# A nanobody against an arachnid potassium channel

A tyrosine on a β-strand was the landmark of this site, among nonpolar, polar and charged side chains from the surrounding strands, helices and loops. It belonged to potassium voltage-gated channel subfamily H member 3 from an arachnid, and the sequence used may cover only one domain.

Target sequence: MDAAIFIRVVPRHDSNFVLGNAQVPHLYPIVYCSDGFCDLTGFPRAQIMQKGSACTFLYGPETKEEHKQEIERALEKKMEHKLEVLLYKKGATAPFWCLLDIVPIKNEKHENVLFLVSTKDITKSKTDEMEMDDDGEDNGS

Starting nanobody (VHH): QVQLVESGGGLVQAGGSLRLSCAASGSISGILVMGWYRQAPGKQRELVAAIFDDGSIIYADSVKGRFTLSRDNAKNTVYLQMNSLKPEDTAVYYCNVVKNLLYWGQGTQVTVSS

Backbone model:
Amino acid sequence: MDAAIFIRVVPRHDSNFVLGNAQVPHLYPIVYCSDGFCDLTGFPRAQIMQKGSACTFLYGPETKEEHKQEIERALEKKMEHKLEVLLYKKGATAPFWCLLDIVPIKNEKHENVLFLVSTKDITKSKTDEMEMDDDGEDNGS
Amino acid sequence: QVQLVESGGGLVQAGGSLRLSCAASGSISGILVMGWYRQAPGKQRELVAAIFDDGSIIYADSVKGRFTLSRDNAKNTVYLQMNSLKPEDTAVYYCNVVKNLLYWGQGTQVTVSS
Repeated sequence: MDAAIFIRVVPRHDSNFVLGNAQVPHLYPIVYCSDGFCDLTGFPRAQIMQKGSACTFLYGPETKEEHKQEIERALEKKMEHKLEVLLYKKGATAPFWCLLDIVPIKNEKHENVLFLVSTKDITKSKTDEMEMDDDGEDNGS
Repeated sequence: QVQLVESGGGLVQAGGSLRLSCAASGSISGILVMGWYRQAPGKQRELVAAIFDDGSIIYADSVKGRFTLSRDNAKNTVYLQMNSLKPEDTAVYYCNVVKNLLYWGQGTQVTVSS
């Protein structure tokens, strides 16, 4: 017990995230959302603040069941986890690729009190990978 | 190490008003959110109102237009003005601060009689 490690940093530079109350089981209600998270997802802050930090309100038809299970397991097991998952912005009919990063934050008593859930839209990166022969270069000559 | 001191709860008739106060002390730089949650018997704790570090304020739909949240930055205190109170507003009200961790007050009872 000599190496008590507290992860207590809420990055002000990470504009696309929520914080969830890890001490309310099942829901892990959102207690903070960044402006960037609102902008990315298209949901108003007031609606986001009524949701759980698993962000199930972003799920849709193409969201894989295995990825939903990964998210739920990470929260239940209080484990750091990162995954690429298809999610949906408010009102969207097509998904976007989200790099989702779940980080438990512990207090000085080593209790998990918050989840930091960071999001990044990586659709452009995924599209660029799939269009390698069409990367916008005039290479025919 | 943020300490929260709540005051202002009590018993009031429907249609009445109450004003809750929450003063934050200790390591108070870098607060992201100050606000109020409430919990009625047998229900989950729910957001009532919150003020964010950019100054924006949100309200639960059930209290919008009746409750007003304000902050005195010099005193690190938030106030919840509760007007047109209904019996459905009966709950323990908890002050909340989000900073590096999640901080709660001890709660103050609000009881609205019909």

Every structure and change in binding described here came from computation, with nothing measured at the bench. Residues are numbered sequentially along each chain, not by an antibody scheme.

In the starting model, nanobody L32 and V33 in CDR1 rested against that tyrosine, target Y32. In CDR2, F52 lay against target Y32, R45 and M49, I58 covered target R45, A46 and M49, and D53 formed a salt bridge with target R12. Framework L47 also met target M49. CDR3 placed V98 on target V31, L101 on target N107, and L102 on target N21, V31 and L114.

Each candidate was made by mutating the reference, the best design at that point, and was compared with it. All mutations were in the nanobody.

## CDR2 and CDR3 on the target's strands

The first candidate combined D54->F in CDR2 with N100->F, L101->K and L102->G in CDR3, and the modelled interaction became far weaker. D54 had sat near a like charge, target D35, while N100 had only grazed target I105 and L114. The model could not place the variant reliably, so its contacts were unknown. Glycine removed the side chain that had covered target N21, V31 and L114, a plausible cost, but no single mutation could be blamed.

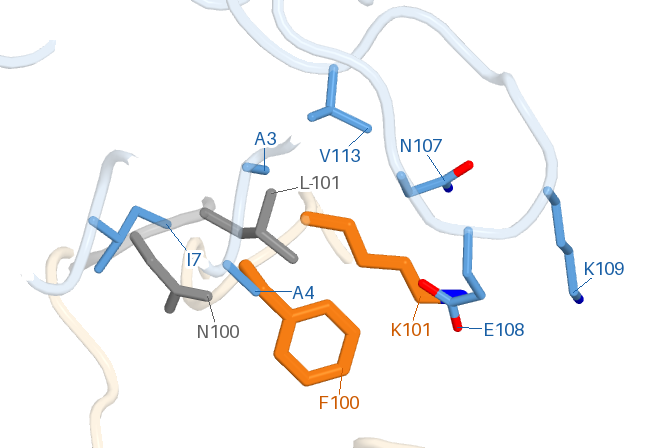
L101->K and N100->F near target A3, I7, N107 and E108, with old side chains in gray, new ones in orange and target residues in blue. Dashes in these pictures mark polar contacts in a single prediction; the text follows the consensus of the predictions, so the two can differ.

F52->L, alone in CDR2, left the nanobody much less likely to bind, by the model. The phenylalanine had reached across target Y32, R45 and M49, and with leucine no dependable binding arrangement emerged. Leucine is also hydrophobic, but it is shorter and branched. The pocket probably needed a flat ring, which can lie against tyrosine, arginine and methionine alike.

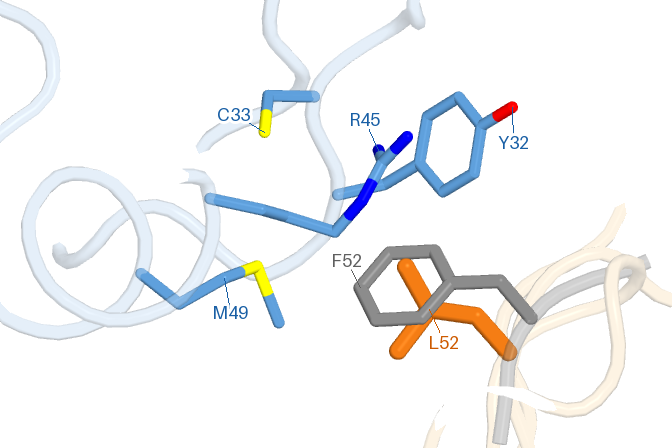
F52->L beside target Y32, C33, R45 and M49.

With S56->W, also in CDR2, the modelled interface deteriorated sharply. The serine had only brushed target R45, and the variant's position on the target was uncertain. Tryptophan can stack on arginine, but here its bulk may have crowded the loop. A lightly used position did not necessarily have room to spare.

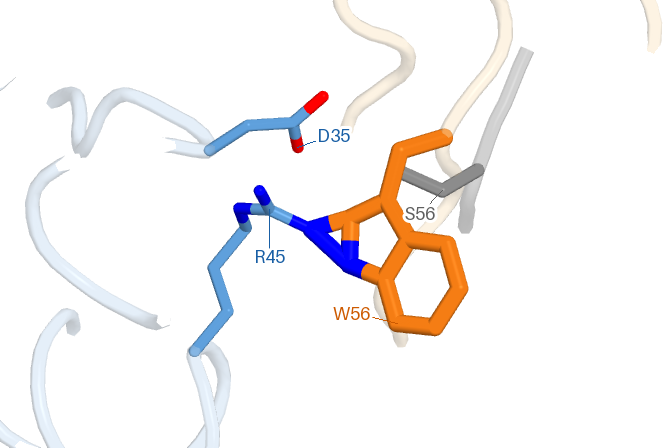
S56->W near target D35 and R45.

L101->G in CDR3 made the modelled interaction stronger. The leucine had leaned on target N107, whereas glycine made only a glancing contact with target L114, and neighbouring nanobody N100 now settled against target A3. A polar asparagine may have been a poor partner for leucine, and glycine's flexible backbone may have let the loop sit more comfortably. This candidate became the reference.

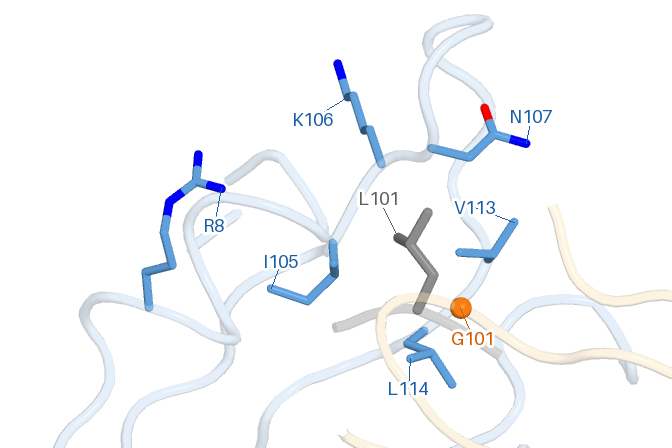
L101->G near target I105, N107, V113 and L114.

## CDR1 and CDR2 around target Y32

Lengthening a CDR2 acid with D53->E left the modelled interface about as good as before. In this reference model, the aspartate had just skimmed target Y32. Glutamate, longer by one methylene group, lay against that tyrosine and hydrogen-bonded to it. The closer contact brought no clear predicted gain, and the reference was kept.

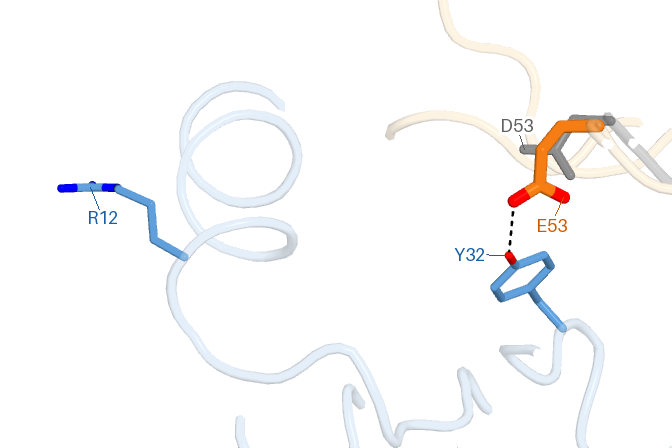
D53->E with target R12 and Y32.

G30->Y in CDR1 was about equally likely to bind, by the model. Neither the glycine nor the tyrosine made lasting contact with the target, so the added ring apparently had nothing to engage. The mutation was not carried forward.

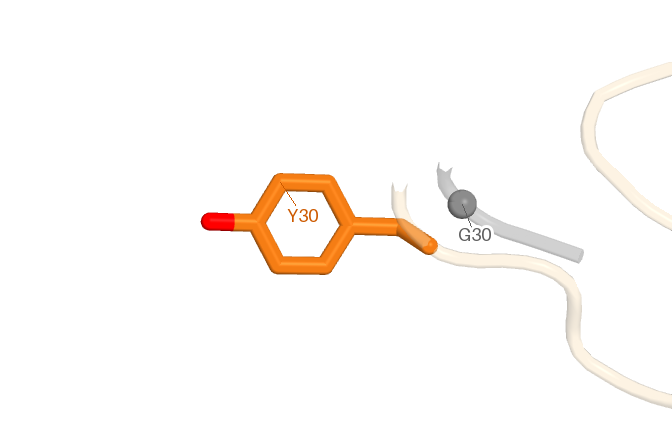
G30->Y, with no target residue close enough to be drawn.

The modelled interaction grew weaker with F52->Y. The CDR2 ring still lay against target Y32 and R45, and the tyrosine formed hydrogen bonds to target R45 and the backbone of target C33. However, it no longer rested on target M49. Target R45 also lost the salt bridge with nanobody D54 and the hydrogen bond with S56 seen in the reference. The hydroxyl may have shifted the ring and the arginine enough to cost more than the new bonds returned. Phenylalanine stayed.

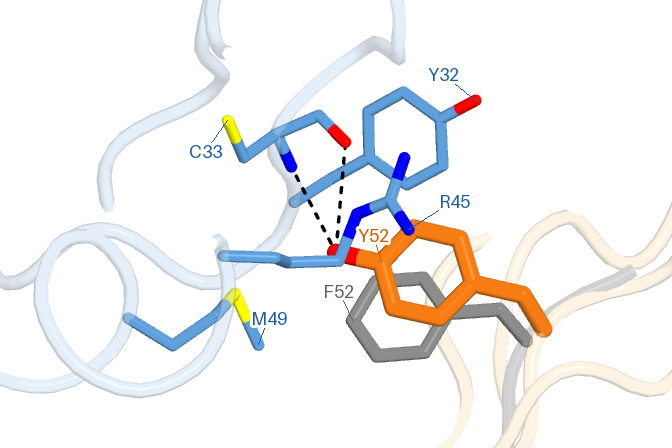
F52->Y among target Y32, C33, R45 and M49.

## CDR3, its neighbouring loops and the target's N-terminal helix

N100->V in CDR3 made predicted binding far less likely. The asparagine had sat against target A3 and I7. Valine kept both and added target F6, but nanobody L102 lost contact with target V31. A nonpolar side chain looked like a natural match for this helix, yet it may have drawn the loop away from the strand. The contacts did not fully explain so large a drop.

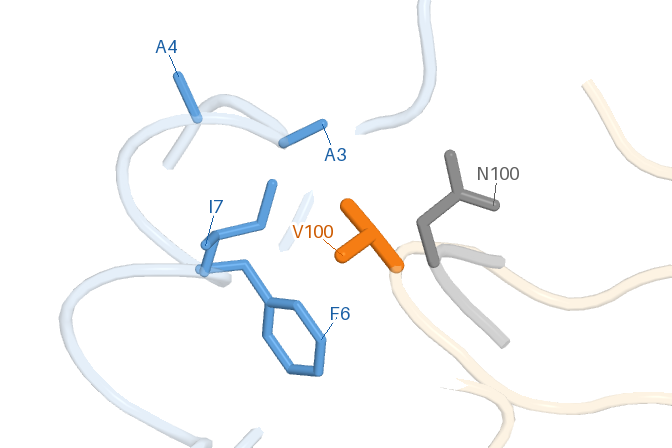
N100->V against target A3, A4, F6 and I7.

Another candidate brought together S29->F in CDR1, I58->T in CDR2, and G101->L and L102->E in CDR3. Its modelled interface was much poorer, with no well-defined placement. S29 had been clear of the target, I58 had covered target R45, A46 and M49, and restoring L101 undid the earlier gain. Glutamate also put a charge where L102 had met target N21, V31 and L114. That largely nonpolar patch offered little to compensate a buried acid, although this mutation was not tested alone.

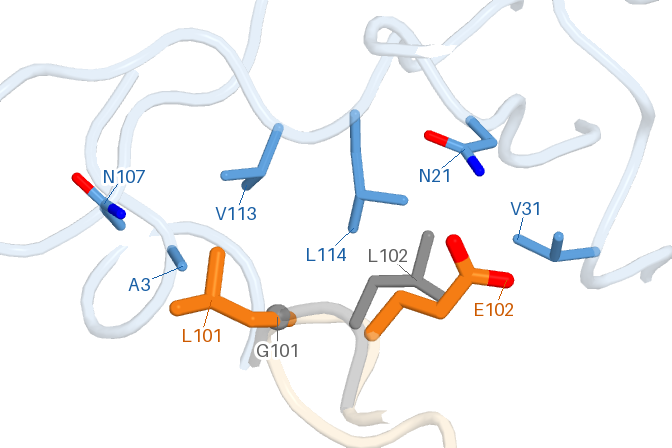
L102->E and G101->L, laid onto the reference's pose near target N21, V31, N107 and L114.

I58->L in CDR2, together with V98->L, N100->V and G101->Y in CDR3, greatly weakened the modelled interaction. The old residues had touched the target around A46, V31, A3 and L114 respectively, and the new ones could not be located with confidence. N100->V had already been costly alone, so this candidate said little about the other three mutations.

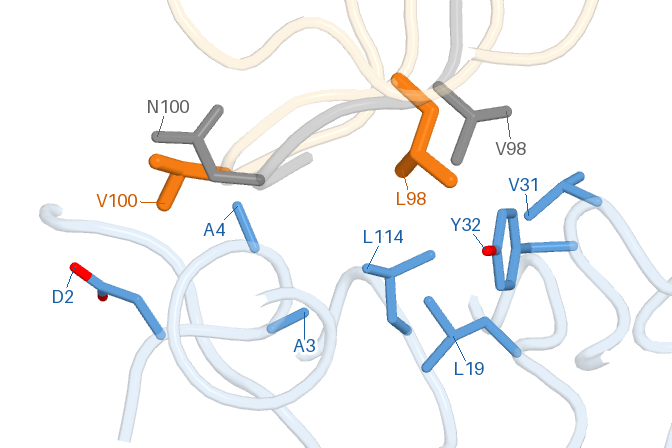
N100->V and V98->L near target A3, L19, V31 and Y32.

The set I28->V, I58->V, G101->Q and L102->E, spread over all three CDRs, was far less likely to bind according to the model. No trustworthy complex was obtained. I28 had made no stable target contact, and valine only trimmed the side chain at 58, beside target R45, A46 and M49. The likelier causes were the acid facing target V31 and L114 and the loss of glycine at 101, but their effects could not be separated.

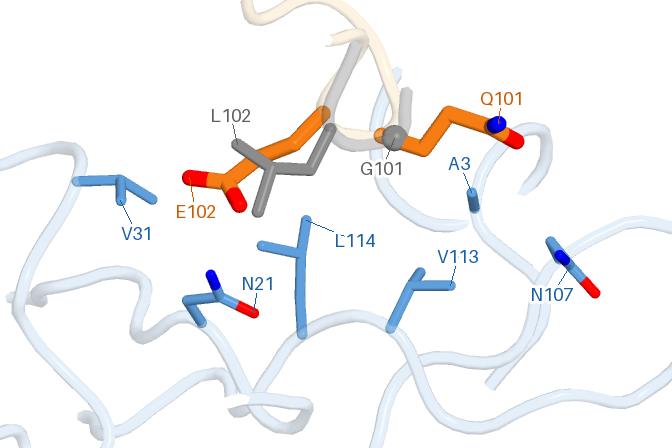
L102->E and G101->Q, superimposed on the reference's pose near target N21, V31, V113 and L114.

After F52->S in CDR2, the modelled interface deteriorated severely. A small polar side chain could hardly fill the space between target Y32, R45 and M49, and the model settled on no convincing fit. Together with the leucine and tyrosine results, this suggested that the pocket preferred an aromatic ring without a polar tip.

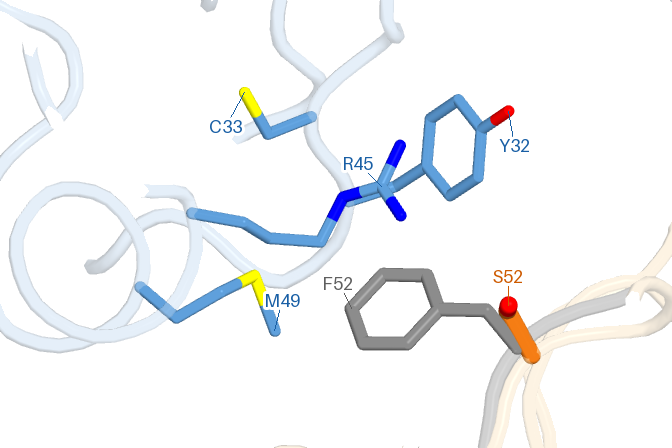
F52->S, placed on the reference's pose among target Y32, C33, R45 and M49.

Combining L32->I in CDR1 with V98->F, K99->I and N100->L in CDR3 gave a much weaker modelled interaction. Nanobody L32 had rested on target Y32 and V98 on target V31, while K99 had grazed target I7 and N100 had met target A3 and I7. The variant's contacts could not be read reliably. Phenylalanine may have overfilled position 98, and leucine again took the polar group from position 100, though neither effect was isolated.

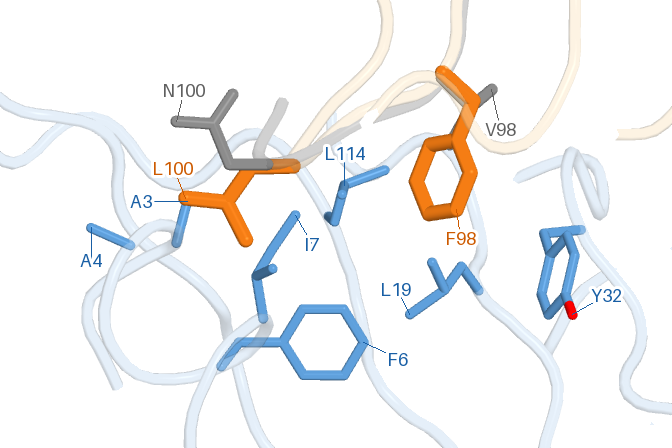
N100->L and V98->F, overlaid on the reference's pose near target A3, I7, L19 and Y32.

N100->T in CDR3 improved the modelled interface. Threonine lay against target A3 and I7, just as asparagine had. Elsewhere, nanobody Y103 gained a hydrogen bond to target E108, and Q1 bonded to that glutamate through its backbone in place of its side chain. Threonine has nearly the shape of valine, which had fared so poorly here, so its hydroxyl probably mattered, although no hydrogen bond from it to the target was seen. This candidate became the reference, carrying G101 and T100.

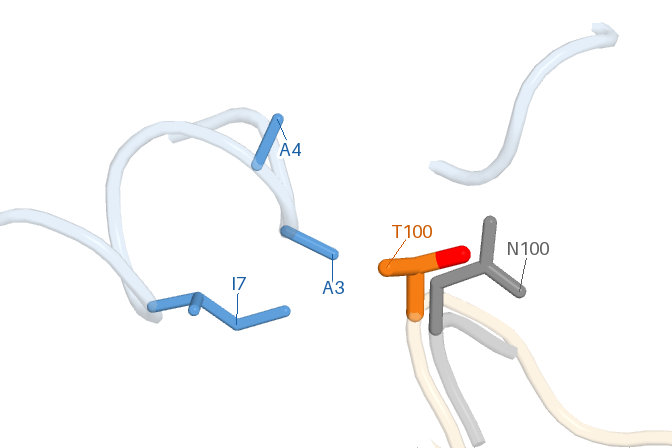
N100->T beside target A3, A4 and I7.

With D53->E and I58->T in CDR2 and K99->R and L102->V in CDR3, the modelled interaction got stronger. D53 had formed a salt bridge with target R12 in this reference, whereas glutamate lay against target Y32 and hydrogen-bonded to it. T58 kept target R45 and A46 but let go of M49. Arginine at 99 reached target I7, where lysine had made no consistent contact. V102 held target N21 and V31 without reaching L114.

Nanobody D54 lost its salt bridge with target R45, and target E108 lost its bonds to nanobody Y103 and the Q1 backbone. The new contact at 99 may have helped, but the gain belonged to the set as a whole, and D53->E alone had earlier made little difference. All four mutations were kept.

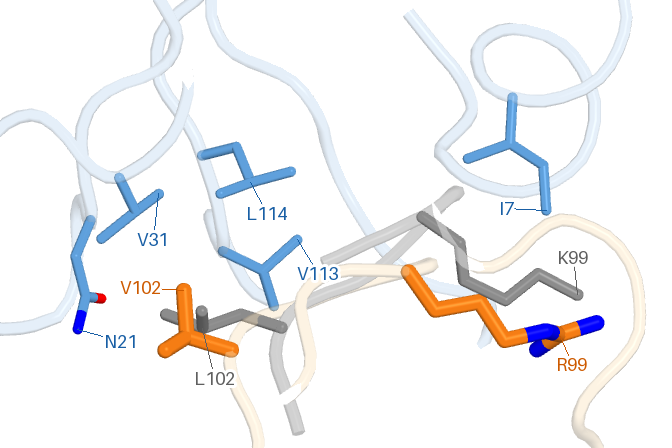
L102->V and K99->R near target I7, N21, V31 and L114.

## The whole interface

That last candidate was the best overall. It carried D53->E, I58->T, K99->R, N100->T, L101->G and L102->V, and its modelled interface was confidently predicted and far better than the starting one.

Final nanobody: QVQLVESGGGLVQAGGSLRLSCAASGSISGILVMGWYRQAPGKQRELVAAIFEDGSITYADSVKGRFTLSRDNAKNTVYLQMNSLKPEDTAVYYCNVVRTGVYWGQGTQVTVSS

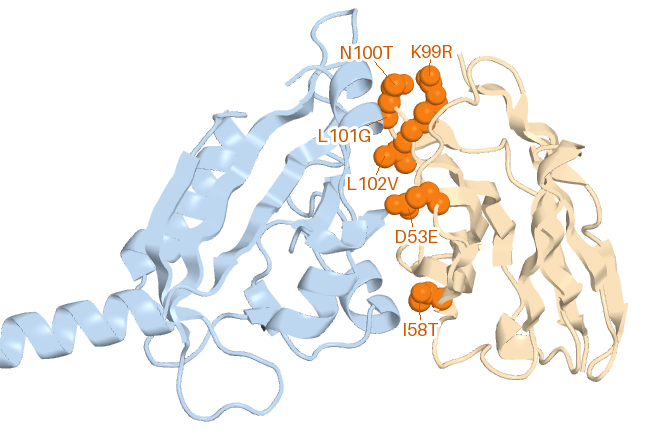
The final complex, with the target in pale blue, the nanobody in pale orange and side chains that differ from the start as orange spheres.

The predictions favored a nonpolar core around target Y32 and M49, built from nanobody L32, V33, L47 and above all F52, where leucine, serine and tyrosine each did worse. Around that core, CDR2 ended up polar. Nanobody E53 bonded to target Y32, and T58 rested on target R45 and A46. D54 and S56 engaged target R12 by a salt bridge and a hydrogen bond, although D54 remained near the like charge of target D35.

In CDR3, the predictions favored a small polar threonine at 100 against target A3 and glycine at 101. The best design also had compact aliphatic side chains at 98 and 102 over target V31, and arginine at 99 on target I7. The clearest choices to avoid were replacing F52, tryptophan at 56 and valine at 100. Glycine or an acid at 102 and a larger residue at 98 also looked unfavorable, but were tried only alongside other mutations.